# Binding a cyanobacterial DUF3136 protein, one mutation at a time

A tyrosine sits among the small side chains of a target helix, with glycine, threonine and alanine nearby and charged residues farther out. This site belongs to a DUF3136 domain-containing protein from Cyanobacteriota, and an 85-residue minibinder meets it with its first and fourth helices.

The target sequence: MLTAGKVPTIGDLEAGFSTYCQALRRLVAEGRDVESIRRTLCWDYLSRLHTSIPQSYRSPDDLLQRYKRNPTPTRSN

The starting binder: DSDEKLEKVFEFFFLVFGGESKKAERIVRELYEKVIEARKEGSKKKIEKAIEEFERKMPGSMKKKVNMAISMLRSVLEAEEELFN

All structures and effects on binding described here are computed, and none comes from a laboratory measurement. Each step makes one mutation in the working design, meaning the best binder so far, and is judged against it.

## 1. G19Q

Does G19Q leave the binder holding the target better or worse than the starting design does?

Far worse, by prediction. In binder helix 1, the glycine only grazes the target's R26, while glutamine rests against it. That added contact does not explain the loss, though the position may need glycine's small size or backbone freedom. The glycine stays.

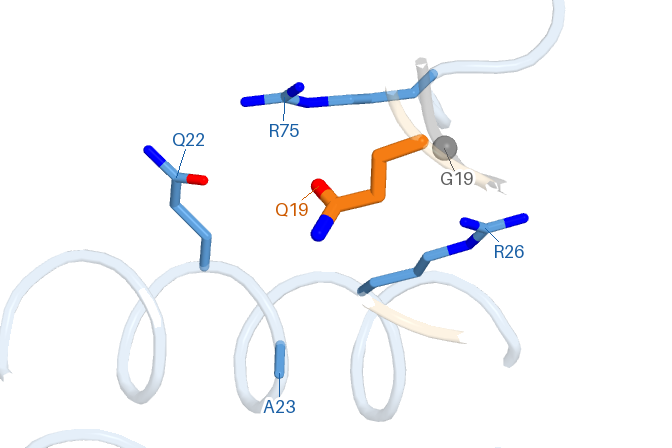
G19Q is shown with the old residue in gray, the new one in orange, and target residues Q22, A23, R26 and R75 in blue. The close-ups each come from a single predicted structure, whose polar contacts are dashed; a bond that most other predictions lack is treated as absent in the text.

## 2. V16F

What does V16F do to the strength of the complex?

It is predicted to weaken it greatly. The valine, in binder helix 1, lies against the target's T19, and with phenylalanine the binder cannot be placed reliably. The ring is probably too bulky for the space between the helices, and the mutation is dropped.

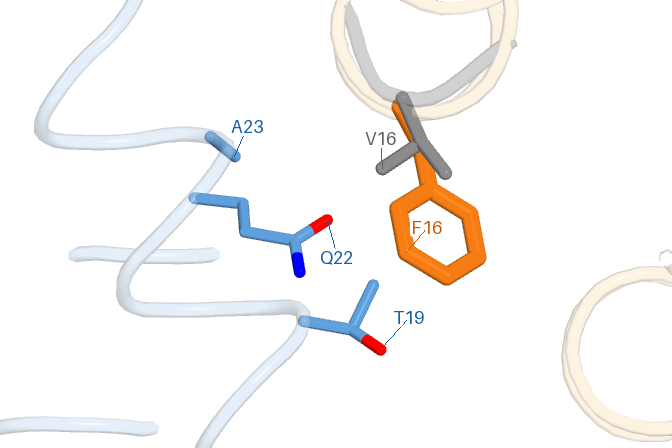
V16F is laid onto the earlier design's pose, beside target residues T19, Q22 and A23.

## 3. E78P

Is the E78P variant a gain or a loss for binding?

Seemingly a large loss, as modelled. The glutamate in binder helix 4 forms a salt bridge with the target's K6, whereas the proline variant has no dependable bound arrangement. Proline lacks the backbone NH that a helix uses for hydrogen bonding, so a disrupted helix is a likely cause. The starting design remains in place.

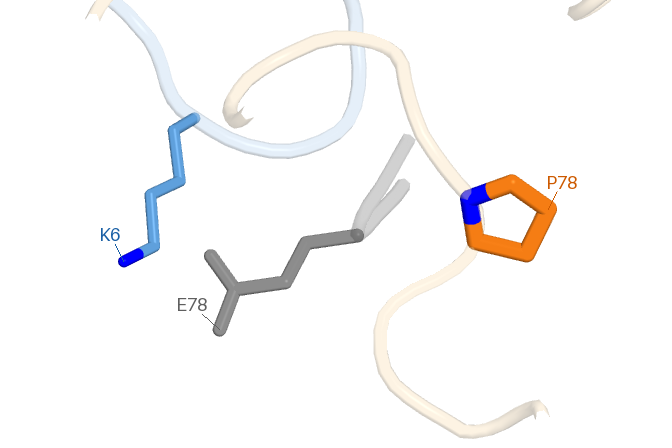
E78P is superimposed on the earlier pose, next to the target's K6.

## 4. M68V

At a best estimate, does M68V strengthen, weaken or preserve binding?

It strengthens binding, by the computed estimate. Methionine in binder helix 4 touches the target's T19 and Y20, and valine keeps both while adding G16. Elsewhere, the binder's K8 gains contact with target L41, and its K65 with target T19. Glycine leaves a hollow on a helix surface, and a compact valine may fit there and let the proteins sit closer. M68V enters the working design.

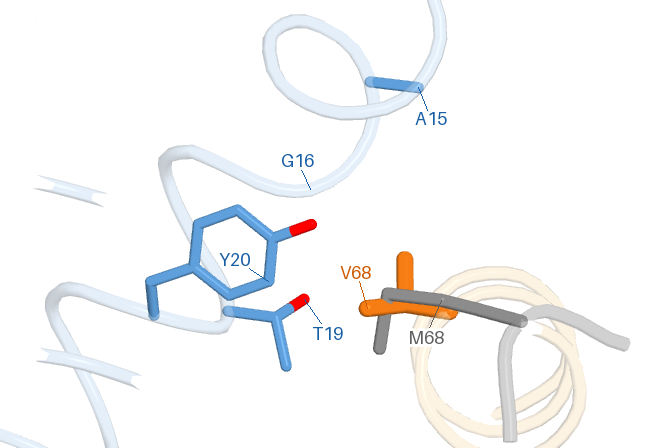
M68V is shown with target residues A15, G16, T19 and Y20.

## 5. E78D

Does E78D bind better or worse than the working design?

Neither; predicted binding looks about equal. With V68 in place, the binder's E78 only brushes the target's G5 and K6. The shorter aspartate keeps the charge and leans on G5, to no apparent benefit, so it is not adopted.

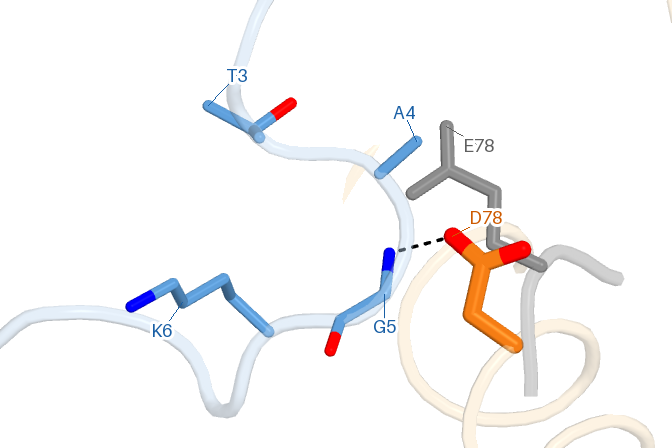
E78D appears beside target residues T3, A4, G5 and K6.

## 6. E78S

How does E78S affect the strength of the complex?

Nothing notable changes in the prediction. Serine removes the negative charge and retains just a faint touch on the target's K6. This suggests that the charge matters little here, and that proline's trouble lies in the backbone. The working design keeps E78.

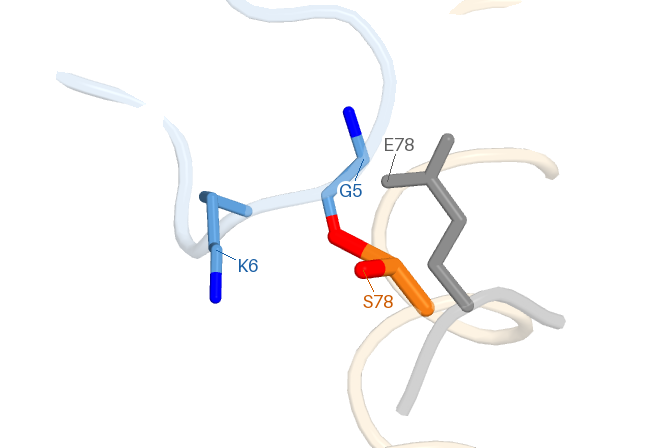
E78S is shown near the target's G5 and K6.

## 7. V68I

Would V68I count as a gain or a loss for binding?

Apparently a large loss, as computed. The binder's valine meets target G16, T19 and Y20, but isoleucine keeps only G16, and the binder's K65 also comes away from T19. One extra carbon on a stiff, branched side chain may be enough to prop the helices apart. Valine stays.

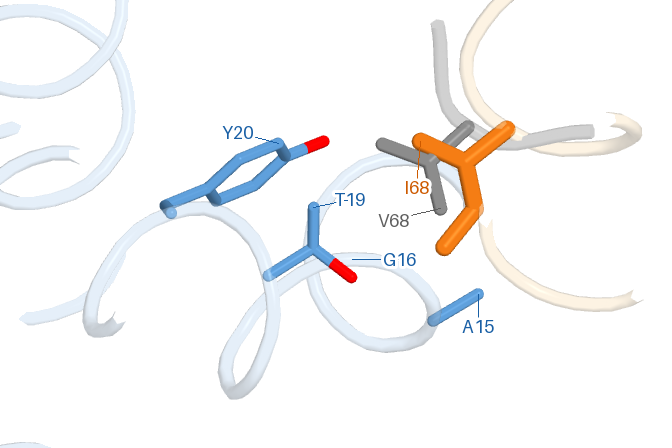
V68I is drawn with target residues A15, G16, T19 and Y20.

## 8. F12H

Is F12H expected to strengthen, weaken or preserve binding?

It weakens binding, by this prediction. The phenylalanine in binder helix 1 spans target T19, Y20, A23 and C42, while histidine reaches only T19 and Y20. The binder's V68 trades target T19 for A15, and its K8 stops resting on target L41. A smaller, more polar ring seems to cover this largely nonpolar patch less well, and F12 is retained.

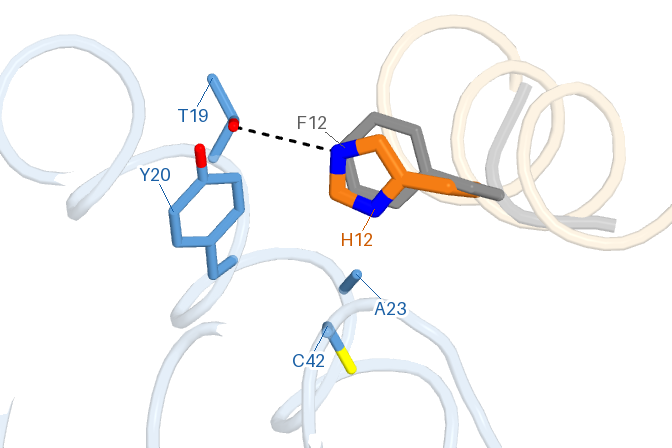
F12H is shown among target residues T19, Y20, A23 and C42.

## 9. V16Q

Does V16Q leave binding better or worse?

Much worse, as modelled. The binder's valine touches target T19 and has a backbone hydrogen bond with Q22. Glutamine touches T19 and A23, hydrogen-bonds to Q22 and makes a backbone hydrogen bond with R26.

However, the binder's K8 and K65 lose their packing against target L41 and T19, respectively, and K65 ends up near the like charge of target R26. As with phenylalanine, a larger residue here may disturb the surrounding fit. The mutation is set aside.

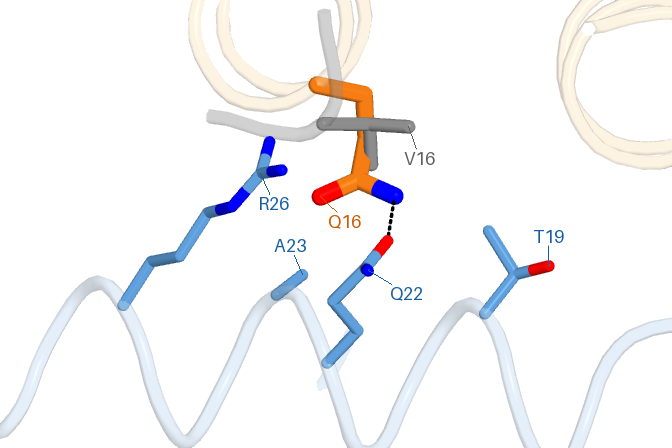
V16Q appears with target residues T19, Q22, A23 and R26.

## 10. L15D

What happens to the strength of the complex with L15D?

Its predicted strength falls sharply. The leucine in binder helix 1 lies across target A23, R26 and L27, with a backbone hydrogen bond to R26. Aspartate yields no convincing docked structure. Despite the nearby arginine, a short, charged group is probably a poor substitute on this greasy surface. Leucine stays.

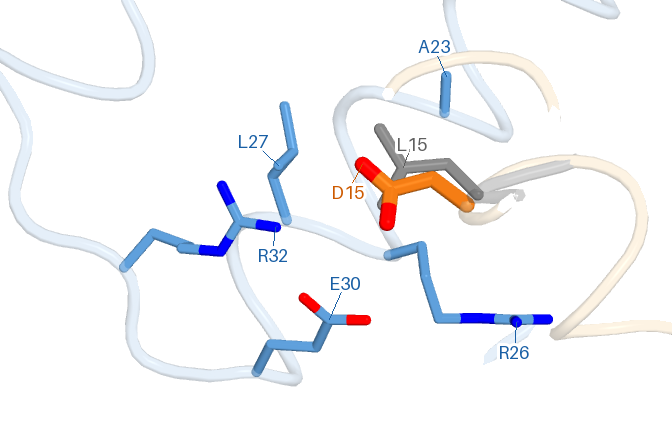
L15D is laid onto the earlier pose, with target residues A23, R26, L27, E30 and R32.

## 11. E11K

Does E11K amount to a gain or a loss for binding?

Seemingly a heavy loss, by prediction. The glutamate in binder helix 1 forms a salt bridge with the target's R32, and with lysine the binder's placement becomes uncertain. Reversing the charge likely turns attraction into repulsion. The working design keeps E11.

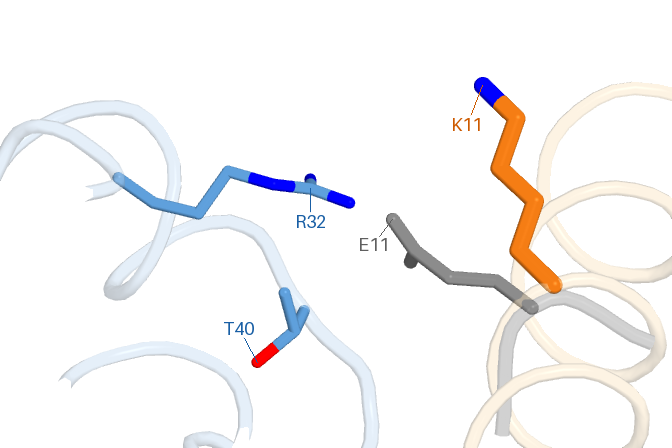
E11K is shown with the target's R32 and T40.

## 12. L15F

What is the best estimate for L15F: stronger, weaker or unchanged binding?

Far weaker, by the computed estimate. Leucine's fit against target A23, R26 and L27 gives way to a complex with no trustworthy geometry. Phenylalanine is also hydrophobic, so size and shape appear to matter here too. It is not carried forward.

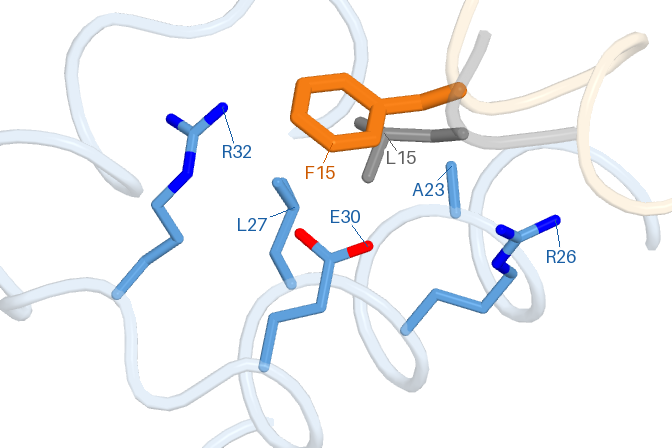
L15F is superimposed on the earlier pose, near target residues A23, R26, L27, E30 and R32.

## 13. A79V

With A79V, does the binder hold the target better or worse?

Worse, according to the prediction. The alanine in binder helix 4 has no lasting target contact. Valine reaches target G5 and K6, and the neighboring E78 settles against K6, but the binder's K65 and V68 both lose target T19. Contact with the loop may come at the expense of the central fit, perhaps because valine suits a helix less well. Alanine stays.

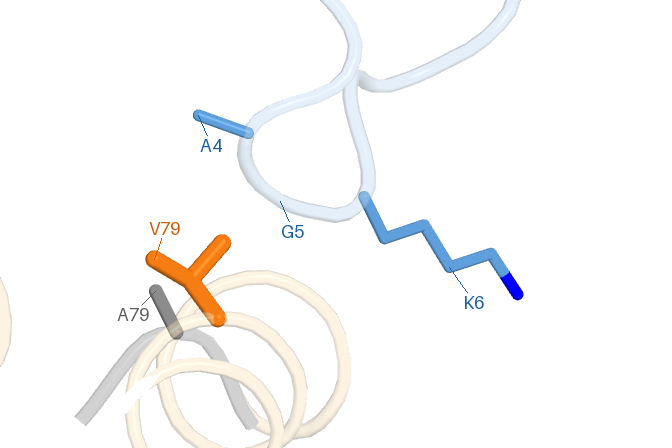
A79V is drawn beside target residues A4, G5 and K6.

## 14. A79P

What does A79P do to the strength of the complex?

It weakens the modelled complex severely. Proline merely skims the target's T3, and the binder's K65 and V68 again part from target T19. A distortion of helix 4 could account for these distant losses. The mutation is dropped.

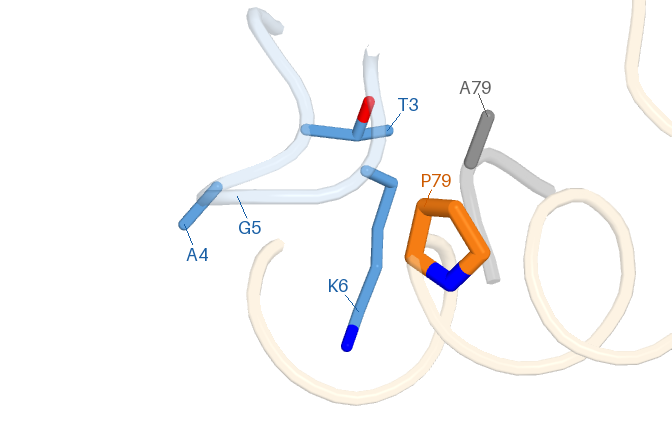
A79P is shown with target residues T3, A4, G5 and K6.

## 15. A79Q

Is A79Q a gain or a loss for binding?

Seemingly neither; the prediction is a wash. Unlike alanine, glutamine rests on the target's K6, and no contacts are lost elsewhere. Both residues sit comfortably in helices, which may matter more here than touching the loop. The working design is unchanged.

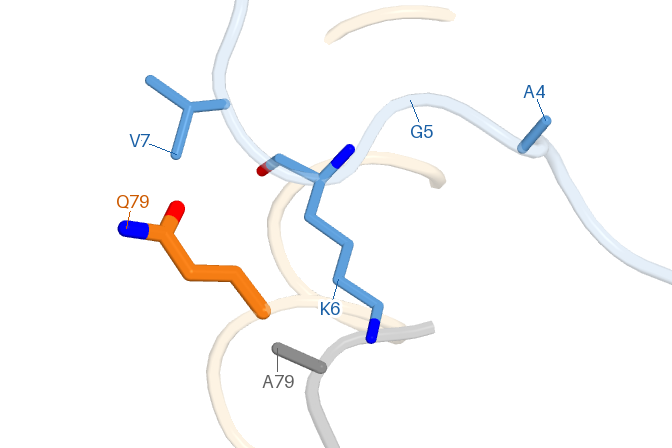
A79Q appears next to target residues A4, G5, K6 and V7.

## 16. E82I

Should E82I be expected to strengthen, weaken or preserve binding?

It weakens binding greatly, by this prediction. Neither glutamate nor isoleucine makes steady target contact from this position late in binder helix 4. The binder's K65 loses its contact with target T19, but the contacts do not explain so large an effect. E82 is kept.

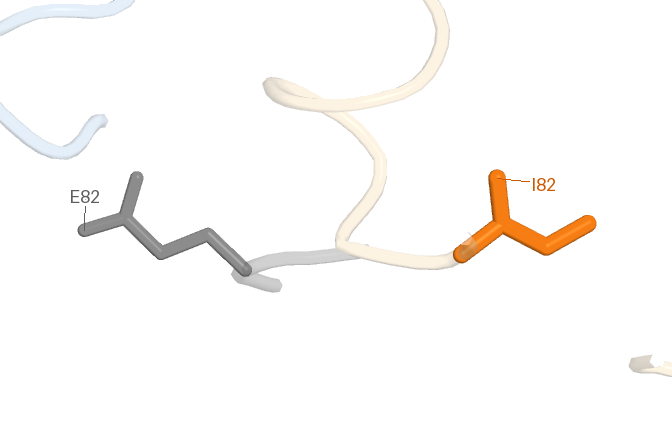
E82I is shown with the old binder laid onto the new pose and no target residue close enough to draw.

## 17. S71K

Does S71K leave binding better or worse than in the working design?

Better, as computed. The serine in binder helix 4 has no consistent target contact, whereas lysine lies against the target's D12 and forms a salt bridge with it. Its length and positive charge probably let it engage an acid that serine cannot reach. S71K is carried forward.

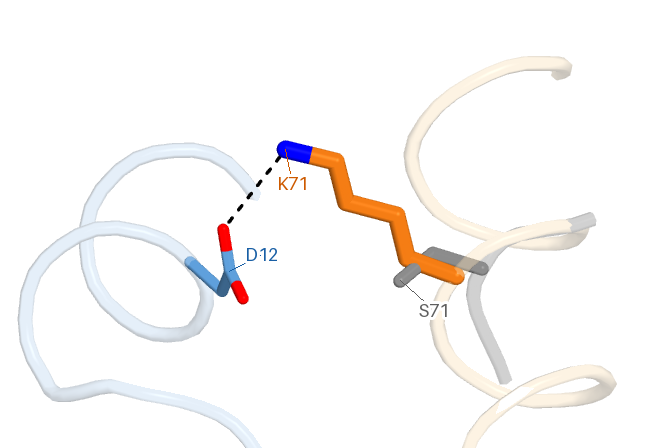
S71K is shown with the target's D12.

## Which design comes out best?

The best design combines M68V and S71K. It is predicted to bind far better than the starting binder, and its interface is modelled with confidence.

Its sequence: DSDEKLEKVFEFFFLVFGGESKKAERIVRELYEKVIEARKEGSKKKIEKAIEEFERKMPGSMKKKVNVAIKMLRSVLEAEEELFN

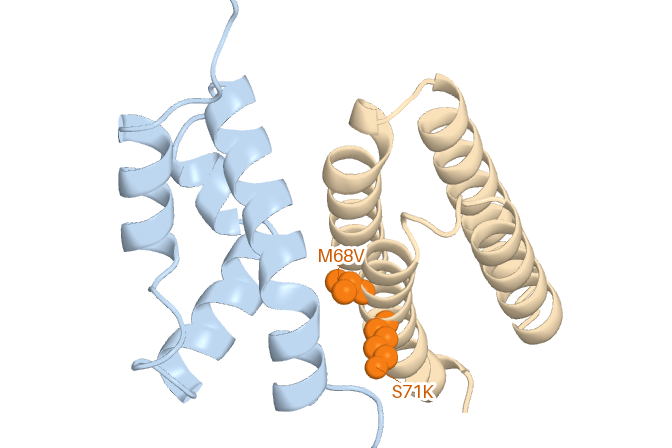
The whole final complex is shown with the target in pale blue, the binder in pale orange, and the side chains changed by M68V and S71K as orange spheres.

## What does this target want from a binder?

The predictions favor a closely fitted nonpolar center. Binder helix 1 supplies the aromatic F12 over target T19, Y20, A23 and C42, the aliphatic L15 against A23, R26 and L27, and the small V16 against T19. Binder helix 4 adds the compact V68 at target G16, T19 and Y20. Its M72, which no step varies, lies on target Y20, L41 and Y45.

Around that center, they favor complementary charges: an acid at binder position 11 for target R32, and lysine at 71 for target D12. In the final model, the binder's E20 and E82 also pair with target R26 and K6, respectively, while its K8 hydrogen-bonds to the backbone of target R39 and its K65 to target Q22.

On the binder, the predictions disfavor added bulk at G19, V16, L15 or V68, polar replacements for F12 or L15, a positive charge at 11, and isoleucine at 82. Positions 78 and 79 tolerate some polar substitutions, but proline at either, or valine at 79, is expected to cost binding.